# Side-chain replacements in a nanobody against an Enterococcus MapZ family protein

The target was a cell division site-positioning protein of the MapZ family from Enterococcus.

Target sequence: AQDAAQAVQAAQAAQAAQAAQAAQAQAAQQAANSSSVNKNSANQPIMATRQSDVADTANAAWNWAPGVQESVINTCIQRGYIVQGGYRLEKVRIENGQGYYNLYATSTKSSLMNGIGENALPFYIVTINCKTGWFGGNGSR

Starting nanobody (both chains numbered sequentially): DVQLVESGGGLVQPGGSLRLSCAASESIFSGSTMAWYRQGPGEQRELVAVIQSGGSAKYADSVKGRFTISRDNAKNMVYLLMSNLRPEDTAVYYCNRLFSEPWGQGTQVTVSS

Co-folded model of the target and the binder:
Amino acid sequence: AQDAAQAVQAAQAAQAAQAAQAAQAQAAQQAANSSSVNKNSANQPIMATRQSDVADTANAAWNWAPGVQESVINTCIQRGYIVQGGYRLEKVRIENGQGYYNLYATSTKSSLMNGIGENALPFYIVTINCKTGWFGGNGSR
Amino acid sequence: DVQLVESGGGLVQPGGSLRLSCAASESIFSGSTMAWYRQGPGEQRELVAVIQSGGSAKYADSVKGRFTISRDNAKNMVYLLMSNLRPEDTAVYYCNRLFSEPWGQGTQVTVSS
Repeated sequence: AQDAAQAVQAAQAAQAAQAAQAAQAQAAQQAANSSSVNKNSANQPIMATRQSDVADTANAAWNWAPGVQESVINTCIQRGYIVQGGYRLEKVRIENGQGYYNLYATSTKSSLMNGIGENALPFYIVTINCKTGWFGGNGSR
Repeated sequence: DVQLVESGGGLVQPGGSLRLSCAASESIFSGSTMAWYRQGPGEQRELVAVIQSGGSAKYADSVKGRFTISRDNAKNMVYLLMSNLRPEDTAVYYCNRLFSEPWGQGTQVTVSS
């Protein structure tokens, strides 16, 4: 039972890593196209937003699998990344029928945000696969 | 598995300097944002500094101008140069990938006269 669960976690991690690599390549293209002044953000989202996916608001890919949203958010609270009521989720893009969301801290009251200061908010935490519950950010790479 | 080993802590007088080191047991620094955290007595762990794979850094307000994070990607090393240390900087310092688990043992920094 645990071996099967670990194998599933390993497969999900590999799939998420491939999705993150694809998103990195697309982000490099969008960064080249945008060439906007970087606002000294040391922690930008790992996935580029695909506006056509975000605009497709009725797509079932955005529907969270049962319990996944609560599980990821509770884990992030327990780890001190965010506090209840002090975060925001934003749709990012769809890959392989699976919607990805970015999680941002909007409050400095969590332990890990306390020292960063309010001027850094909203602060990107991780990107989340709403179907599998995989999450990771710039540290997961 | 990834192993991160912090070192370089010690006892130092206020106003002193220390340089902390973080070594990975695997070559993971390419593409990864690394961070230093600290946990003082009776406190929760807090973020101190962040460095992107390309070297761009961001600091907690309490350490700006006194601490410098750096990295050597060829050696898979991250450093924290701490200057003008204060008693409030006393903590166990941890290195990790940003917003990731698990944690190493940390390295104790004690600032006391």

All structures and binding outcomes were computational predictions drawn from modelled interfaces, not measurements.

## CDR3 and CDR1 beside target Y81 and N138–R141

With S100→R in CDR3, the target was predicted to be held far more weakly than by the starting nanobody. The serine had only grazed target Y81, G139 and S140, and the variant could not be placed reliably. A long, positive side chain may have been hard to accommodate there.

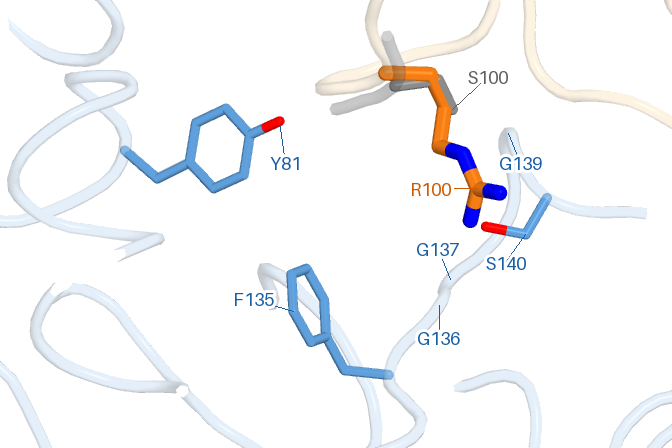
S100→R overlaid on the earlier pose near target Y81, G139 and S140, with the old side chain gray, the new one orange and target residues blue. Throughout, dashed lines are the polar contacts of just the one model drawn; the text follows the consensus of the predictions, so the two can differ.

For T33→S in CDR1, predicted affinity improved, and this variant became the working design. Both residues lay against target N138 and shared a backbone-to-backbone hydrogen bond with it, so the contacts did not explain why losing a methyl group helped.

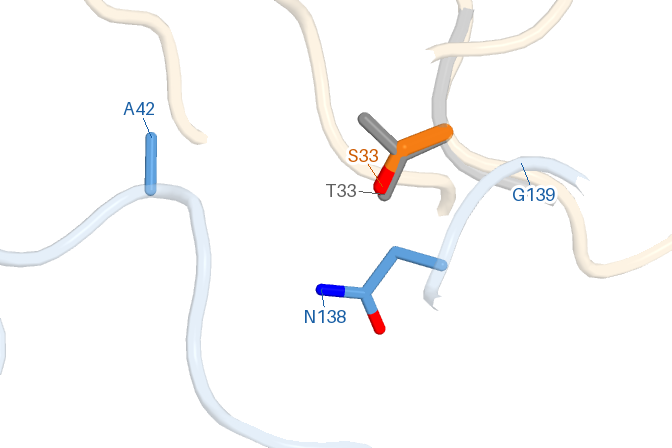
T33→S beside target A42, N138 and G139.

When F99→A was applied in CDR3, modelled binding weakened greatly. The phenylalanine had nestled among target Y81, L112, M113, F123 and I125, its backbone hydrogen-bonded to Y81. Alanine gave no dependable pose, presumably because a methyl group could not cover this hydrophobic patch. F99 was retained.

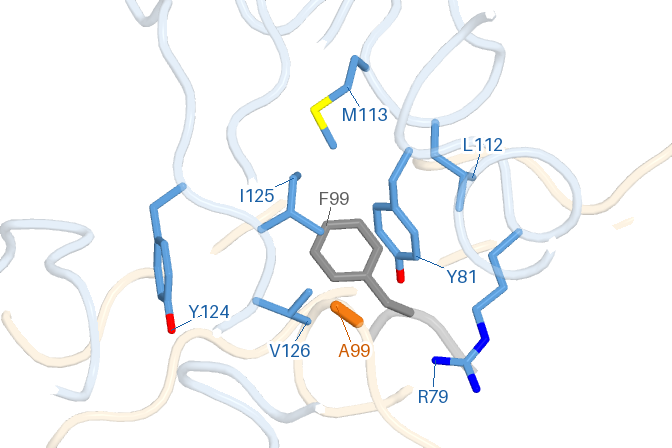
F99→A among target Y81, L112, M113 and I125.

The S30→I/S32→Y/R97→Y variant was expected to bind far less strongly than the working design. Binder S30 had brushed target R141, while S32 and R97 rested on target G139, with R97 also hydrogen-bonding to its backbone. No reliable complex emerged. Crowding or loss of that bond was plausible, but no replacement could be singled out.

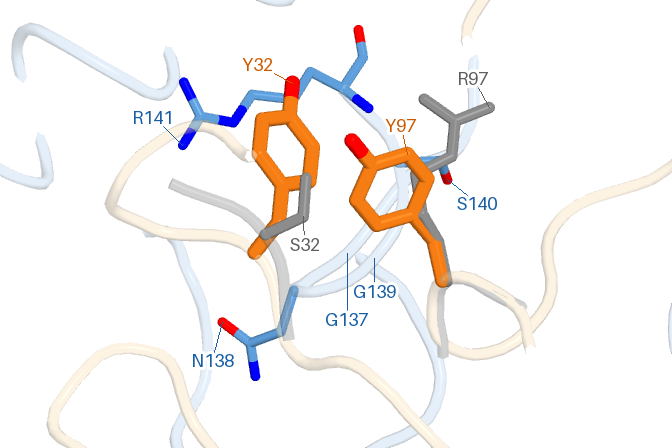
S32→Y/R97→Y overlaid on the earlier pose along target G137–R141.

## CDR2 and accompanying sites near target A42, I116 and G139

The model indicated that Q52→N strengthened the interface, and the replacement was carried forward. Both amides touched target A42, but the hydrogen bond moved from the backbone of A42 to that of S41. Asparagine, shorter by one methylene, may have fitted this target loop more comfortably.

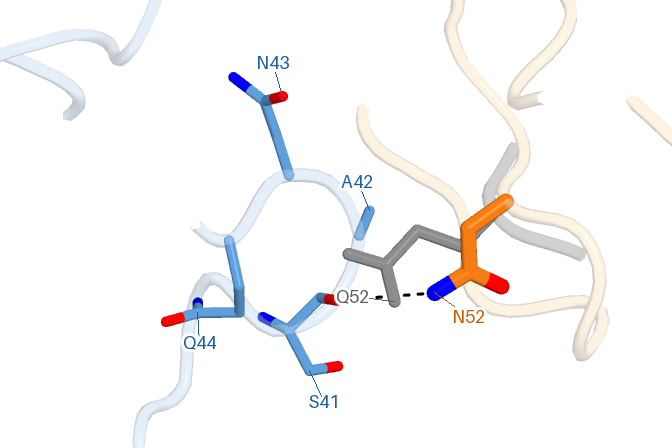
Q52→N beside target S41, A42 and N43.

With S53→V/K58→F/S100→E, the target was predicted to be held far more tightly, and all three replacements entered the working design. Binder position 53 made no consistent contact before or after. F58 kept the lysine's contacts with target A120 and F123 and added I116, a nonpolar surface suited to an aromatic ring. Whereas S100 had skimmed target Y81, E100 lay against target G139 and hydrogen-bonded to S140.

Elsewhere, binder D61 gained contact with target I116 and G117, including a backbone hydrogen bond to I116, while binder R97 lost its bond to target G139. This variant alone could not apportion the gain.

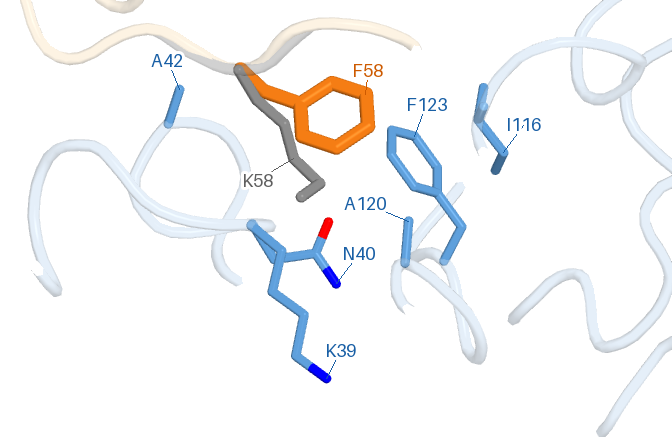
K58→F near target I116, A120 and F123, with the old binder overlaid on the new pose.

For G31→A/S56→R/A57→F, computed affinity showed little departure from the working design, which was kept. A31 settled against target R141, which glycine had only brushed, but binder S30 lost its backbone hydrogen bond to that arginine. R56 reached target S41 as well as A42, and position 57 still scarcely met A42. Extra contact thus brought no evident net benefit.

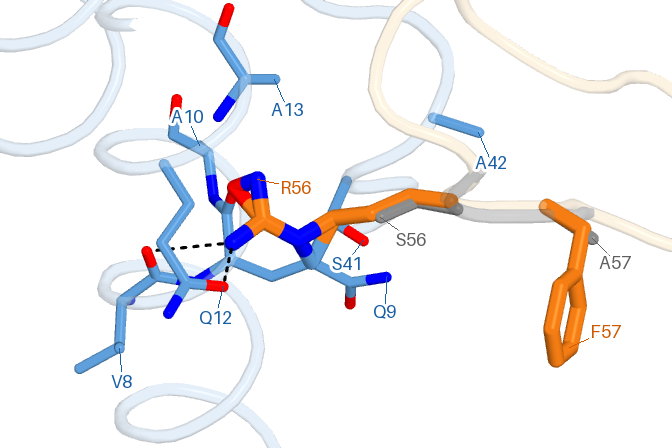
S56→R/A57→F with target V8, Q9, S41 and A42, the old binder overlaid on the new pose.

When the reversion F58→K was applied alone, predicted binding weakened sharply. Lysine touched target F123 but no longer I116 or A120, and binder A60 and D61 also lost hold of I116. A regained hydrogen bond from binder N52 to target S41 did not compensate. F58 stayed, its ring apparently both covering the nonpolar patch and seating the adjacent framework.

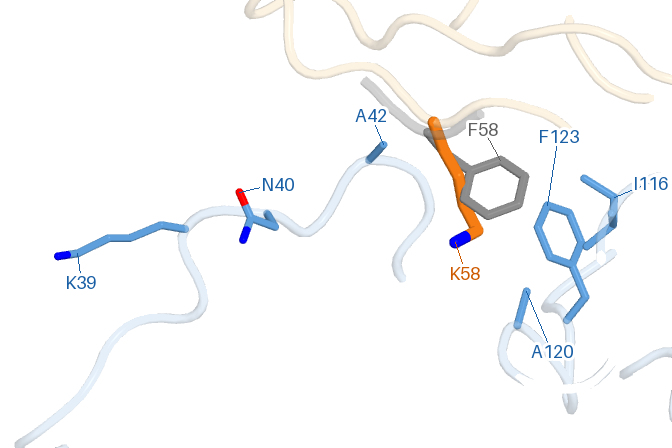
F58→K beside target I116, A120 and F123.

The A57→I variant was expected to bind about as strongly as the working design and was not adopted. Either side chain made only glancing contact with target A42, although binder S56 gained contact with target S41. Together with the earlier phenylalanine, this suggested a tolerant, peripheral position.

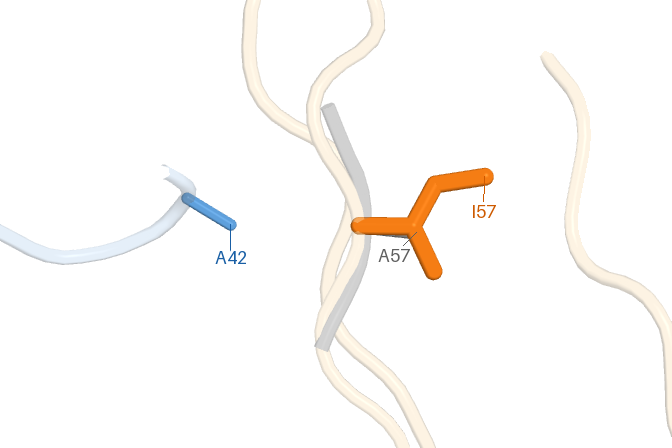
A57→I beside target A42.

## The three CDRs around target F123 and neighbouring loops

The model indicated that G31→I/S56→K/F99→I greatly weakened the interface. No trustworthy pose remained to show what became of G31's slight contacts with target N138 and R141, S56's contact with target A42, or F99's hydrophobic seat. The alanine result made loss of the ring a likely contributor, though it was not isolated here.

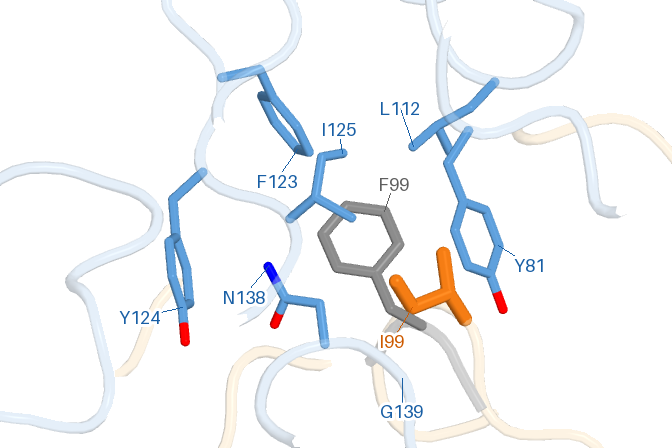
F99→I among target Y81, L112, F123 and I125.

With S32→Q/F58→Y/E100→T, the target was predicted to be held much more weakly. Q32 added target R141 to its G139 contact, and Y58 added target N40 to the phenylalanine's partners. T100 still touched target G139 but lacked the hydrogen bond to S140. Binder S30 also lost its bond to target R141, and binder S56 and A60 their contacts with target A42 and I116, respectively. These scattered losses may have outweighed the additions.

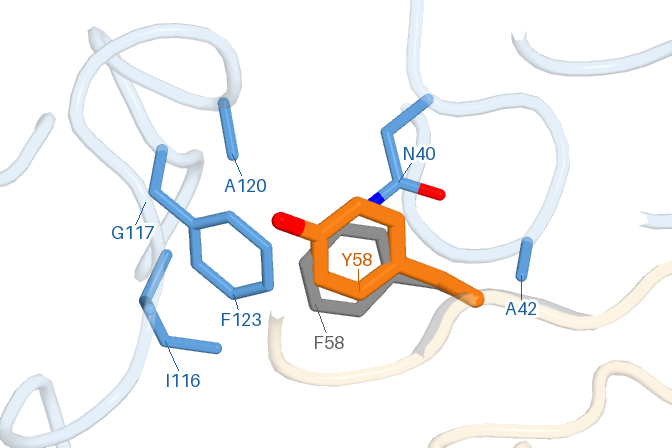
F58→Y near target N40, I116, A120 and F123, with the old binder overlaid on the new pose.

For F58→Y/Y59→N/L98→E, computed affinity fell far below that of the working design. Previously, F58 had covered the nonpolar patch, Y59 had grazed target I116, and L98 had leaned on target N43. The variant found no convincing placement. Each replacement increased polarity, which may have been costly, but their effects were inseparable.

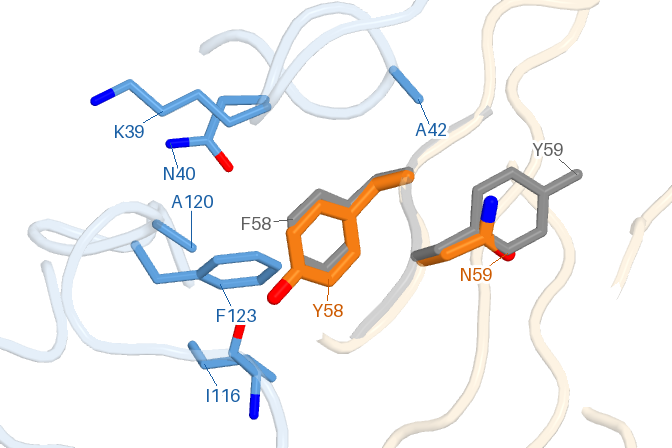
F58→Y/Y59→N overlaid on the earlier pose near target I116, A120 and F123.

When S33→T/F58→K/E100→S restored three starting residues, modelled binding weakened greatly. T33 preserved the contacts with target N138, but K58 left the nonpolar patch and merely brushed target A42. S100 traded target G139 and S140 for a faint touch on Y81. Binder L47 gained contact with target I116, while binder D61 and S62 lost backbone hydrogen bonds to target I116 and G115, respectively. Because F58→K alone had been very damaging, the other reversions' share remained uncertain.

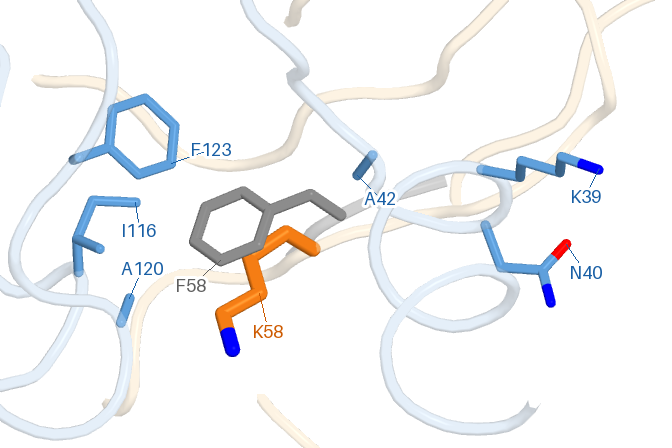
F58→K with target A42, I116, A120 and F123.

## The hydrophobic patch around target Y81, L112 and I125

The F99→W variant was expected to bind less strongly, a milder decline than with alanine. Tryptophan kept all of the phenylalanine's partners and added a hydrogen bond to the backbone of target I125. Binder N52 also bonded to target S41, but binder E101 lost contact with target R79. The larger ring may have shifted CDR3 unfavorably, and F99 stayed.

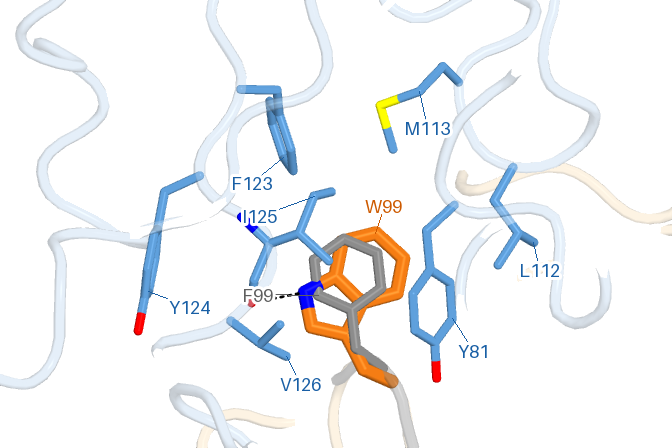
F99→W among target Y81, L112, M113, F123 and I125.

The model indicated that S32→G/F58→L/F99→D severely weakened the interface. The variant gave up the serine resting on target G139 and both rings touching target F123, and it had no reliable pose. Burying aspartate among hydrophobic residues would be costly, although the other replacements could also have contributed.

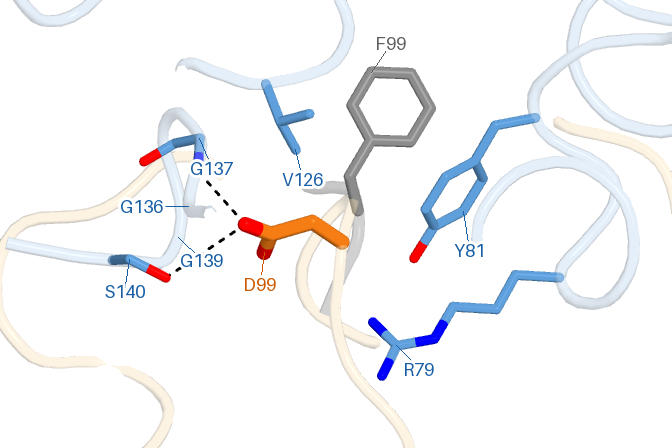
F99→D with target R79, Y81, V126 and S140.

With F99→Y, the target was predicted to be held far more weakly, and the working design stood. Tyrosine added only a hydroxyl to the ring seated among target Y81, L112, M113, F123 and I125, yet no credible complex resulted. The site perhaps lacked room or a hydrogen-bond partner at the ring's tip.

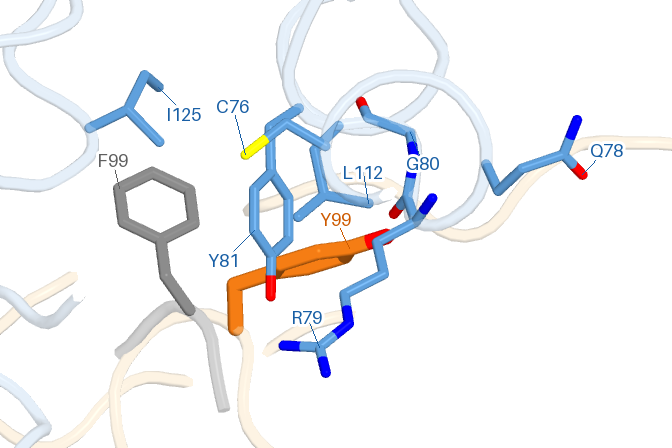
F99→Y overlaid on the earlier pose near target R79, Y81, L112 and I125.

## The interface as a whole

The best design carried T33→S/Q52→N/S53→V/K58→F/S100→E. Its interface was modelled with confidence, and it was predicted to bind far better than the starting nanobody.

Final sequence: DVQLVESGGGLVQPGGSLRLSCAASESIFSGSSMAWYRQGPGEQRELVAVINVGGSAFYADSVKGRFTISRDNAKNMVYLLMSNLRPEDTAVYYCNRLFEEPWGQGTQVTVSS

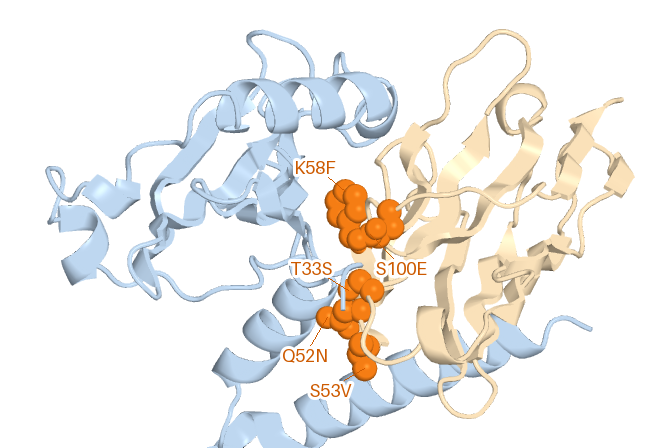
The final complex, with the target pale blue, the binder pale orange and side chains differing from the start as orange spheres.

The predictions favored two binder phenylalanines as anchors: F99 against target Y81, L112, M113, F123 and I125, and F58 against target I116, A120 and F123. Framework contacts along target S111–G117 accompanied them. At the target's loops, shorter polar side chains were preferred, namely binder S33 beside target N138 and binder N52 beside target A42. Binder E100, hydrogen-bonded to target S140, belonged to the favored combination, although neither it nor V53 was tested alone. Binder position 57 accepted bulk without benefit.

The predictions argued against lysine at binder position 58, arginine at 100, and replacing F99, even with another aromatic residue. They favored keeping both phenyl rings on their nonpolar patches over simply accumulating contacts.